# Substitutions in a minibinder against an ArnR1-like winged helix domain

The target was an ArnR1-like winged helix-turn-helix domain-containing protein from an unclassified Caldivirga, and the sequence used may be just one domain of it. The site was a largely helical surface, with hydrophobic side chains bordered by charged and polar ones.

Target sequence: MANEIPIISRYGARRGRRDRIETVMQILEHLSTGCSRPTRISLELGISYNRLTQVLRSLEELGLVRKDDCGYYVTRNGLMLLDAYRRFRTSLEVYGIKP

Starting binder, a 94-residue minibinder: MSEEVREFLEEFGDYPQVRKLAERVLKSRDPEDAVKYFVLAVLDFMLIRLARDYGVPVDIILKIYRDLRRNNPDVMEEVDFEEFKRELRRVVSQ

Predicted complex (target, then binder):
Amino acid sequence: MANEIPIISRYGARRGRRDRIETVMQILEHLSTGCSRPTRISLELGISYNRLTQVLRSLEELGLVRKDDCGYYVTRNGLMLLDAYRRFRTSLEVYGIKP
Amino acid sequence: MSEEVREFLEEFGDYPQVRKLAERVLKSRDPEDAVKYFVLAVLDFMLIRLARDYGVPVDIILKIYRDLRRNNPDVMEEVDFEEFKRELRRVVSQ
Repeated sequence: MANEIPIISRYGARRGRRDRIETVMQILEHLSTGCSRPTRISLELGISYNRLTQVLRSLEELGLVRKDDCGYYVTRNGLMLLDAYRRFRTSLEVYGIKP
Repeated sequence: MSEEVREFLEEFGDYPQVRKLAERVLKSRDPEDAVKYFVLAVLDFMLIRLARDYGVPVDIILKIYRDLRRNNPDVMEEVDFEEFKRELRRVVSQ
């Protein structure tokens, strides 16, 4: 079992900031197993519908997701980002950093 | 490029190397280049957060940086390692 480096939060600074990247990755992870409609994504990930639709628009603009008859699906470029994130997470585990 | 995309990239603007990559997203005429620069910007930002907000030692961050390059050559090939290392040292100094 790898030794874990505790994640040490600076007082408050990390906490109030960014979930946008984590939100993006959660959406891409969900869509990597199949297309999904916004109502299902909102329910499964616990993201408000309004915030989700804003993020989905940004992802679509960047070409990371697309929409068709079954809902949203991840594109090849979206999978490229997700794969880079997964390797990053794997690298954290190799060095004992718990995300 | 939508206002949501610009707002997202502005959040990363406090770090010169990340800002440079984010500005390349906004300037790209080729969608594949834009995605490439966005991936690089996200990864560099996450590594800087590990150093600044989670206190991960710089030596470990640099090892992760090299591992990501080795395993993602198509995505990671245009990163200036010495510029990233300088930025990382600046972020962790007082």

The binder initially met the target through helices 1, 3 and 4. Each variant carried substitutions in the parent, meaning the best binder up to that point, and was compared with it. Every structure and outcome here was computed, and nothing was measured.

## Asp53→Gly

Asp53→Gly was predicted to hurt binding. Asp53, on binder helix 3, had rested against target Arg14, and with glycine the complex could not be modelled reliably. Removing an acidic side chain beside an arginine may have mattered, as may glycine's tendency to loosen a helix. The parent stayed.

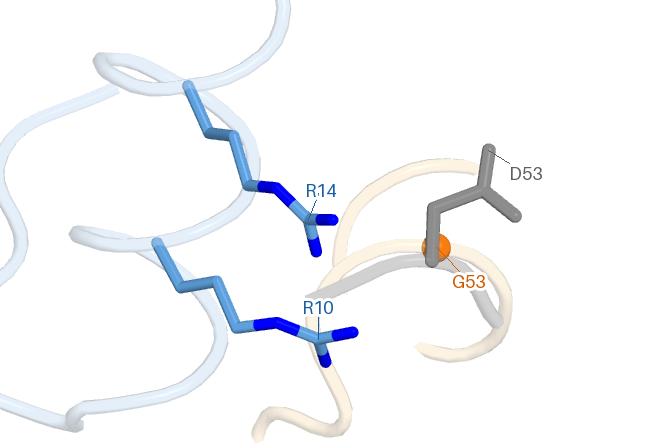
Asp53→Gly near target Arg10 and Arg14, with the old side chain in gray, the new in orange and the target in blue. The close-ups each come from a single predicted structure, whose polar contacts are dashed; some don't hold up in repeat predictions, and the text doesn't count them.

## Glu4→Pro + Val39→Ile

Glu4→Pro + Val39→Ile gave what was predicted to be a far better binder. In helix 1, Glu4 had only grazed target Gln54 and Ser58, whereas Pro4 made a backbone hydrogen bond to Ser58. In helix 3, the longer Ile39 kept valine's contact with target Leu81 and also reached Met80. Binder Tyr54 picked up target Pro99 too. Proline suits the start of a helix and isoleucine a hydrophobic patch, so either could have contributed. This became the parent.

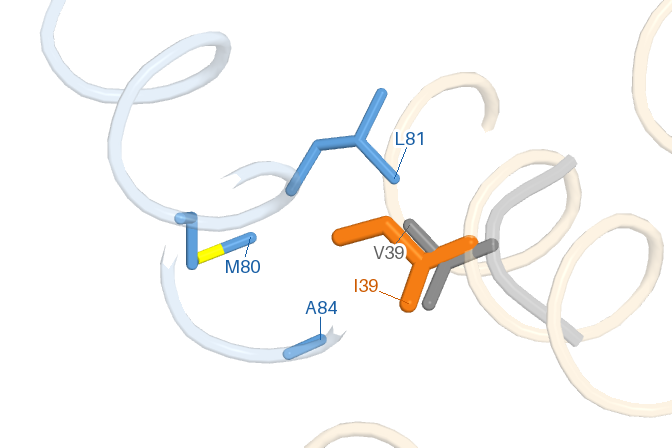
Val39→Ile beside target Met80, Leu81 and Ala84.

## Met1→Leu + Leu43→Val

Met1→Leu + Leu43→Val was predicted to be highly detrimental to binding. The terminal Met1 had lain against target Glu61, while Leu43 in helix 3 had brushed target Ala84 and Phe88. The variant had no dependable binding arrangement. Valine is shorter and less suited to helices than leucine, but such modest contacts hardly explained the size of the loss.

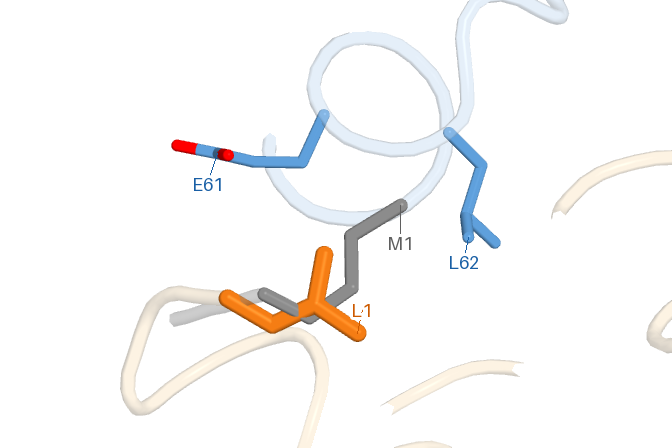
Met1→Leu near target Glu61 and Leu62.

## Val5→His + Leu50→Asn

Val5→His + Leu50→Asn was a predicted setback. Val5 had sat against target Glu61 and Leu62, but histidine only skimmed Glu61. Leu50 in helix 3 had engaged target Phe88 and Leu92, which asparagine scarcely reached. Both substitutions put polar groups where hydrophobic ones had fitted, which probably outweighed gains such as a salt bridge from binder Glu7 to target Arg20.

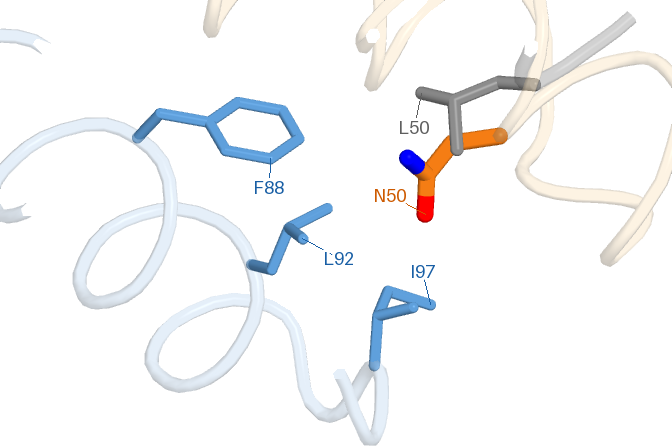
Leu50→Asn facing target Phe88, Leu92 and Ile97.

## Val25→Phe + Phe45→Met + Tyr54→Asp

Val25→Phe + Phe45→Met + Tyr54→Asp hurt predicted binding severely. Val25 in helix 2 had been at the fringe of target Leu62. In helix 3, Phe45 had contacted target Ile21, and Tyr54 had met target Ile8, Tyr11 and Pro99. With two rings removed and another added in place of a small residue, no convincing complex emerged, and the cause could not be singled out.

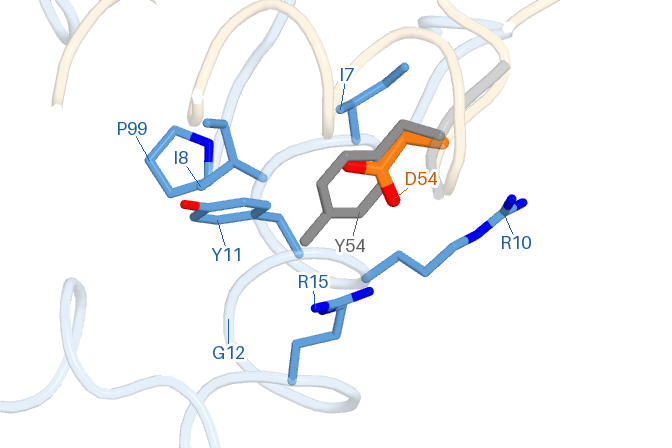
Tyr54→Asp among target residues including Ile8, Tyr11 and Pro99.

## Val42→Ile + Ile64→Thr

Val42→Ile + Ile64→Thr was likely a far poorer binder in the modelling. Val42 in helix 3 had touched target Ile21, and Ile64 in helix 4 had leaned on target Tyr95. The variant's placement was uncertain. Isoleucine may have crowded the first spot, or the smaller, polar threonine may have covered the second poorly.

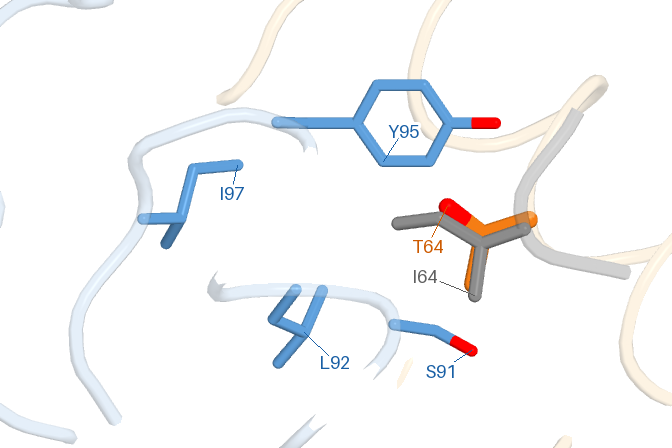
Ile64→Thr near target Ser91, Leu92, Tyr95 and Ile97.

## Val5→His + Ile39→Val + Gly55→Leu

Val5→His + Ile39→Val + Gly55→Leu was computed to be strongly detrimental, leaving no trustworthy complex. It replaced the valine against target Glu61 and Leu62 and shortened the side chain spanning target Met80 and Leu81. Gly55 had no persistent target contact, though its loop may have needed glycine's flexibility. The parent was retained.

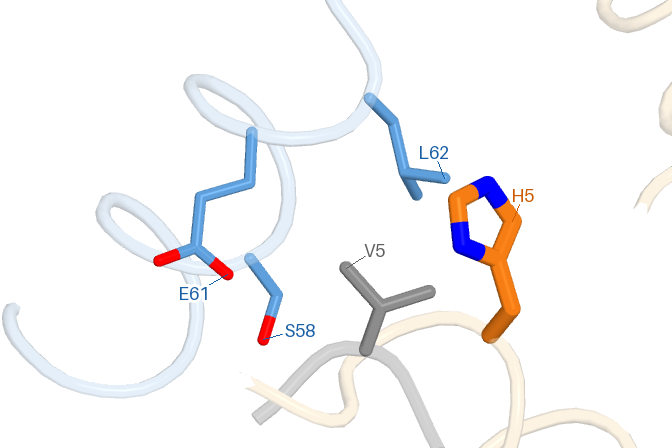
Val5→His beside target Ser58, Glu61 and Leu62.

## Met1→Tyr + Val42→Pro

Met1→Tyr + Val42→Pro was a major setback for predicted binding. Met1 had contacted target Glu61 and Val42 target Ile21, but the variant could not be placed with confidence. Proline within helix 3 was the natural suspect, since it interrupts helical hydrogen bonding, although it was not tested alone.

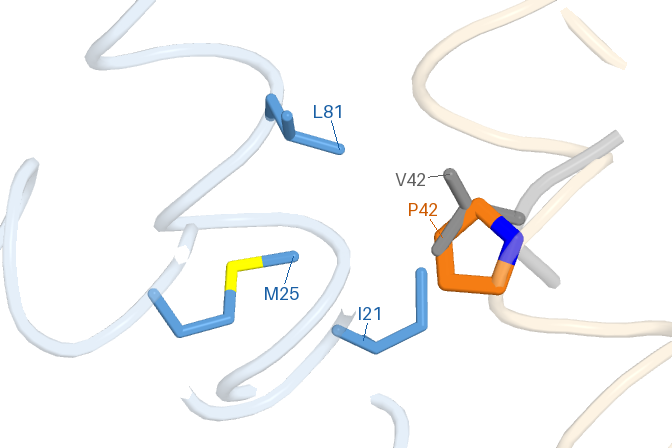
Val42→Pro near target Ile21, Met25 and Leu81, with the variant laid onto the parent's pose.

## Val5→Met + Phe8→His + Phe45→Tyr

Val5→Met + Phe8→His + Phe45→Tyr greatly weakened predicted binding. In the parent, Val5 met target Glu61 and Leu62, Phe8 met target Val24 and Ser58, and Phe45 met target Ile21. No reliable arrangement survived. Histidine and tyrosine both brought polar atoms toward hydrophobic surfaces, a plausible cost alongside the longer side chain at position 5.

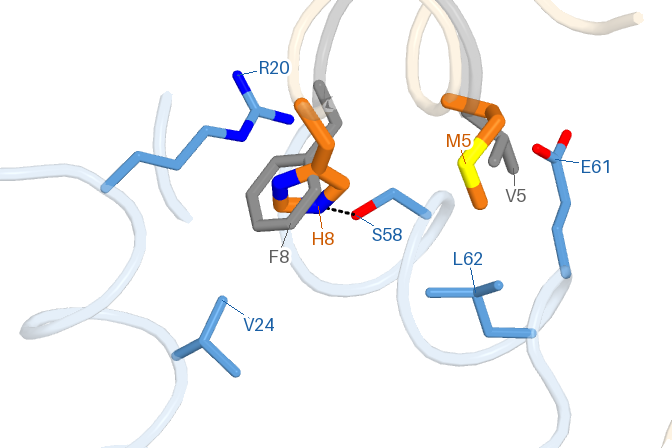
Phe8→His and Val5→Met near target Arg20, Val24, Ser58, Glu61 and Leu62.

## Ile64→Phe

Ile64→Phe made for a far poorer binder by prediction. Isoleucine had fitted against target Tyr95, and this substitution alone left the model without a credible complex. Hydrophobicity was evidently not enough, and the broad, rigid ring probably had the wrong shape for the space.

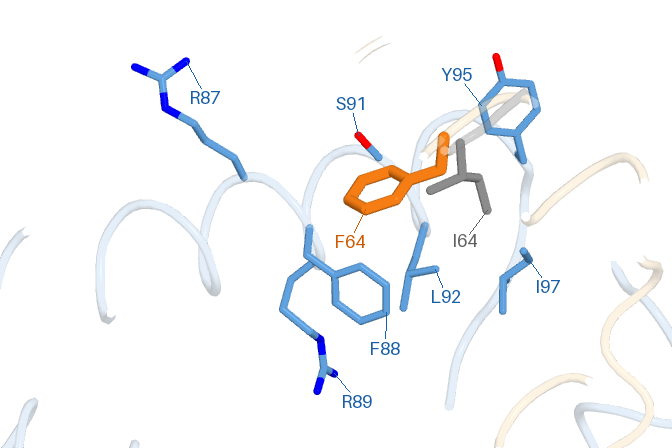
Ile64→Phe near target Phe88, Ser91, Leu92 and Tyr95, with the variant superimposed on the parent's pose.

## Asn71→Gln

Asn71→Gln was predicted to be beneficial. Asn71 in helix 4 had only glanced off target Arg87, whereas Gln71 formed a hydrogen bond with it involving the backbone. Glutamine is longer and more comfortable in a helix, and either property might have improved the geometry. The variant became the parent.

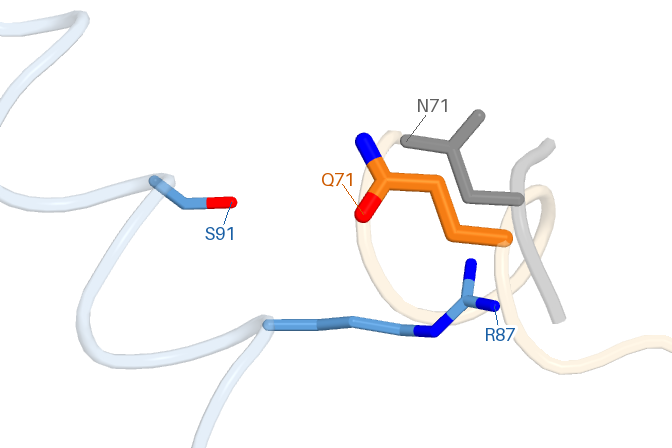
Asn71→Gln beside target Arg87 and Ser91.

## Phe8→Leu + Leu47→Met

Phe8→Leu + Leu47→Met was a predicted improvement. Leu8 kept phenylalanine's contacts with target Arg20 and Val24 but gave up Ser58, and Met47 touched target Phe88 more lightly than leucine had. The gains lay at the binder's N terminus, where Met1 contacted target Glu61, Ser2 made a backbone hydrogen bond to it, and Pro4 met target Arg57. A smaller residue at position 8 may have let helix 1 settle differently. Both substitutions were carried forward.

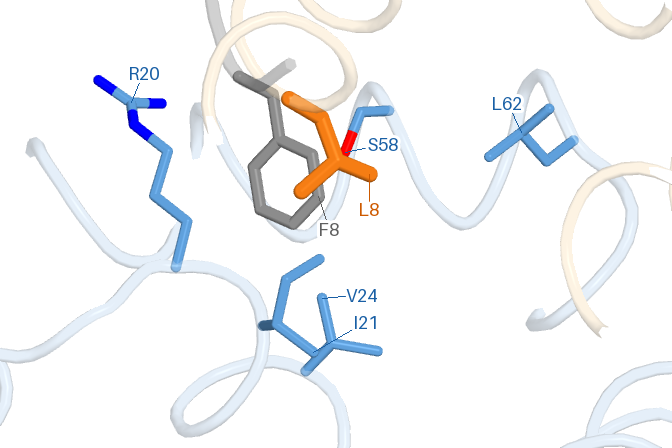
Phe8→Leu near target Arg20, Ile21, Val24, Ser58 and Leu62.

## Phe12→Met + Phe38→Tyr

Phe12→Met + Phe38→Tyr neither helped nor hurt predicted binding appreciably. Met12 in helix 1 still met target Ile21, and Tyr38 in helix 3 preserved the contacts with target Leu62, Leu64 and Leu81. Binder Pro4 regained its hydrogen bond to target Ser58, while Met1 and Ser2 let go of target Glu61. The hydrophobic coverage seemed largely preserved, and the parent stayed.

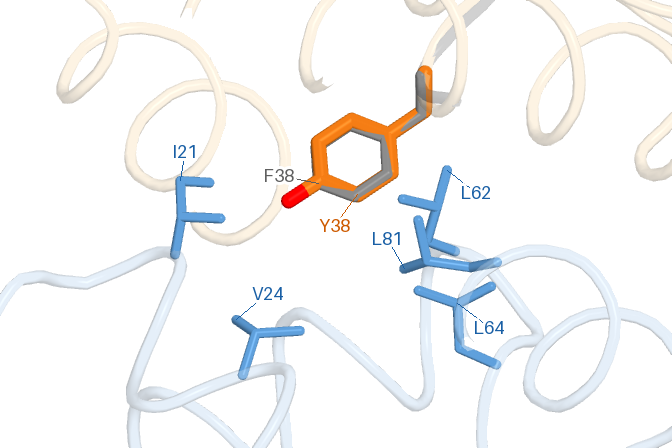
Phe38→Tyr among target Ile21, Val24, Leu62, Leu64 and Leu81.

## Tyr15→Phe + Ala51→Val + Glu77→Gly

Tyr15→Phe + Ala51→Val + Glu77→Gly was likely on par with the parent in predicted binding. These positions, in a loop, helix 3 and helix 5 respectively, had no lasting target contact before or after, which probably explained the tolerance. The substitutions were not kept.

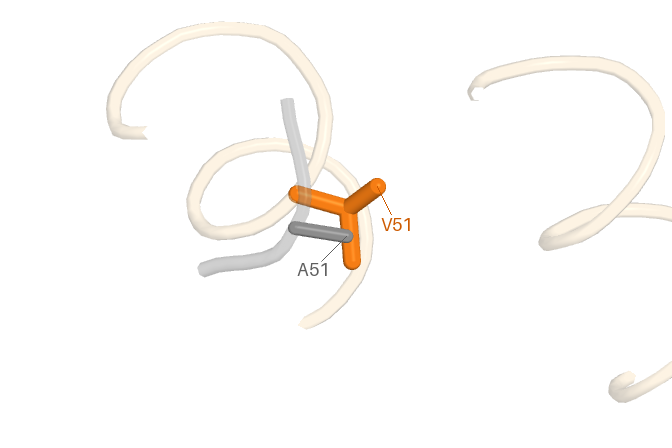
Ala51→Val, with no target residue close enough to draw.

## Glu11→Asp + Ile64→Arg

Glu11→Asp + Ile64→Arg was predicted to be very detrimental. Asp11 in helix 1 gained a salt bridge to target Arg20 and a hydrogen bond to its backbone, though like glutamate it sat near the similarly charged target Asp19. Arg64 abandoned isoleucine's contacts with target Phe88 and Tyr95 and merely brushed Ser91. Binder Leu43 and Lys63 also lost Phe88 and Tyr95, respectively. The new polar contacts apparently could not make up for disturbing this aromatic patch.

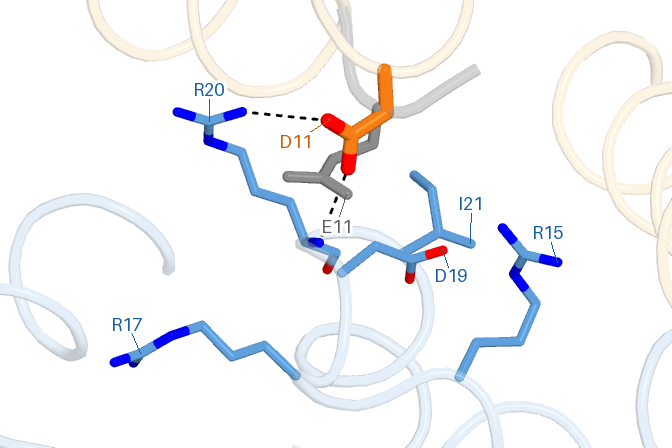
Glu11→Asp near target residues including Asp19, Arg20 and Ile21.

## Gln17→His

Gln17→His was a neutral change in the prediction. Neither side chain at this helix 2 position held a consistent target contact. Elsewhere a few contacts shifted, with binder Met47 taking over from Leu43 against target Phe88, to no evident net effect. The parent was unchanged.

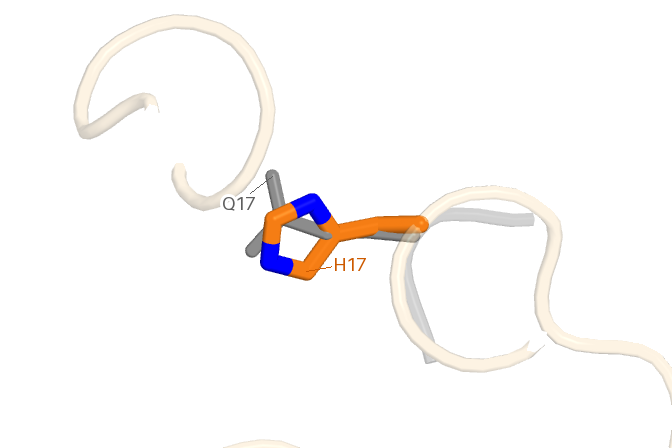
Gln17→His, with no target residue within drawing range.

## Met1→Arg + Val35→Leu + Leu68→Ala

Met1→Arg + Val35→Leu + Leu68→Ala hurt predicted binding. Arg1 traded methionine's contacts with target Glu61 and Leu62 for a hydrogen bond to the Glu61 backbone. Leu35 in helix 3 retained target Asn77 and Met80 but lost Leu64. Ala68 in helix 4 no longer reached target Arg87 and Phe88 as leucine had. Less hydrophobic coverage at all three positions was a reasonable explanation, and the variant was dropped.

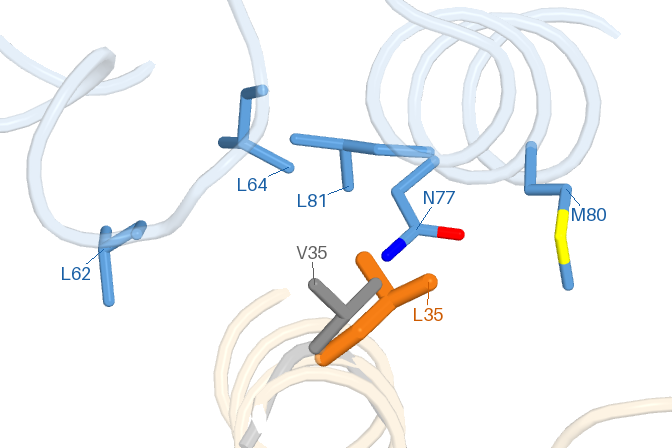
Val35→Leu near target Leu62, Leu64, Asn77, Met80 and Leu81.

## Ala34→Ile + Met46→Gly + Tyr54→Arg

Ala34→Ile + Met46→Gly + Tyr54→Arg, all in helix 3, was likely a better binder according to the model. Ile34 reached target Leu62, where alanine had made no stable contact. Arg54 exchanged tyrosine's contact with target Tyr11 for a hydrogen bond to the backbone of target Lys98. Gly46 surrendered target Tyr85 and most of its contact with Phe88, though binder Met47 now lay against that ring. The gains may have outweighed the loss of methionine, so glycine itself need not have helped. This became the parent.

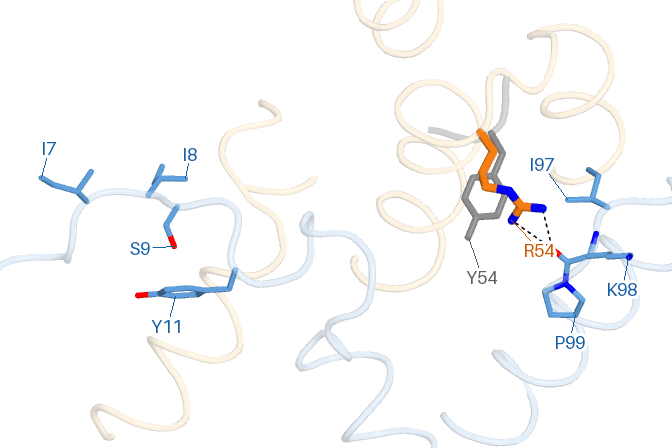
Tyr54→Arg near target residues including Tyr11, Ile97, Lys98 and Pro99.

## Phe12→Leu + Leu26→Arg

Phe12→Leu + Leu26→Arg was predicted to be sharply detrimental. Leu12 still contacted target Ile21, and position 26 in helix 2 had no regular target contact as either residue. Contacts at the binder's N terminus were reshuffled, with Pro4 losing target Arg57, but this did not account well for so large a drop. Arginine might have disturbed the binder's own fold. The parent stood.

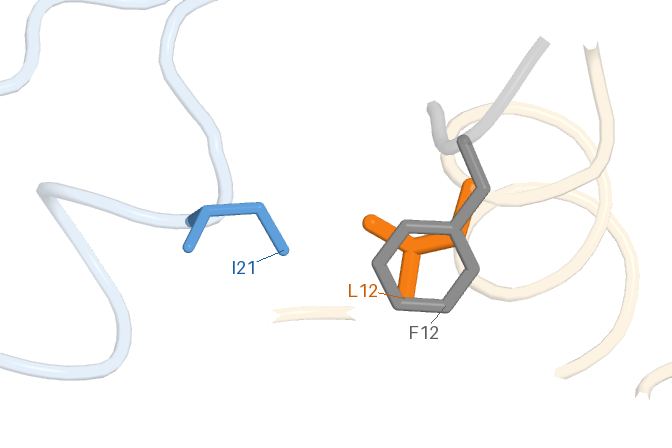
Phe12→Leu beside target Ile21.

## The final design

The best design carried Glu4→Pro + Phe8→Leu + Ala34→Ile + Val39→Ile + Met46→Gly + Leu47→Met + Tyr54→Arg + Asn71→Gln. It was predicted to bind far better than the starting binder, with a confidently modelled interface.

Final sequence: MSEPVRELLEEFGDYPQVRKLAERVLKSRDPEDIVKYFILAVLDFGMIRLARDRGVPVDIILKIYRDLRRQNPDVMEEVDFEEFKRELRRVVSQ

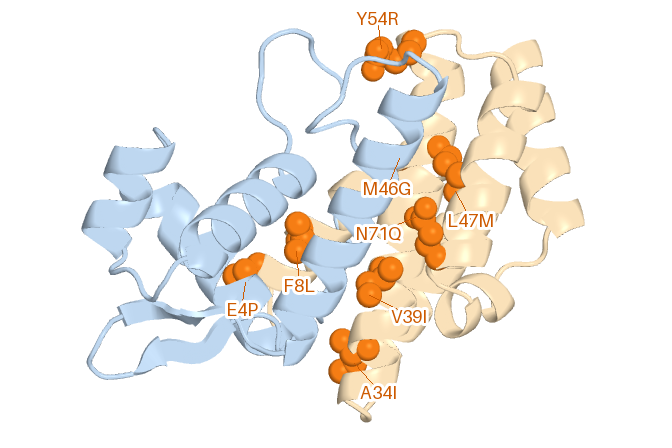
The final complex, with the target in pale blue, the binder in pale orange and side chains that differ from the start as orange spheres.

## What this target wants from a binder

The predictions favored well-fitted hydrophobic side chains across the centre of the site. Binder Leu8, Phe12 and Val42 covered the region around target Ile21, Val24 and Met25, while Ile34, Val35, Phe38 and Ile39 covered target Leu62, Leu64, Met80 and Leu81. Binder Leu43, Met47, Leu50, Ile60, Ile64 and Leu68 surrounded target Phe88, Leu92 and Tyr95. Isoleucine at 64 looked especially worth keeping, since phenylalanine alone was heavily disfavored, as were the variants containing threonine or arginine. Methionine at 12 and tyrosine at 38 were tolerated together.

At the rim, the models favored compact Pro4 and Val5 by target Ser58, and hydrogen-bonding residues elsewhere: binder Ser2 to target Glu61, Arg54 to the target Lys98 backbone, Asp67 to target Tyr95, and Gln71 to target Arg87. Of the retained substitutions, only Asn71→Gln was tested alone.

The predictions argued against glycine at 53 and, less directly, against proline within helix 3, polar replacements at hydrophobic contacts, and trimming Leu68. Extra salt bridges did not rescue variants that had lost hydrophobic contact.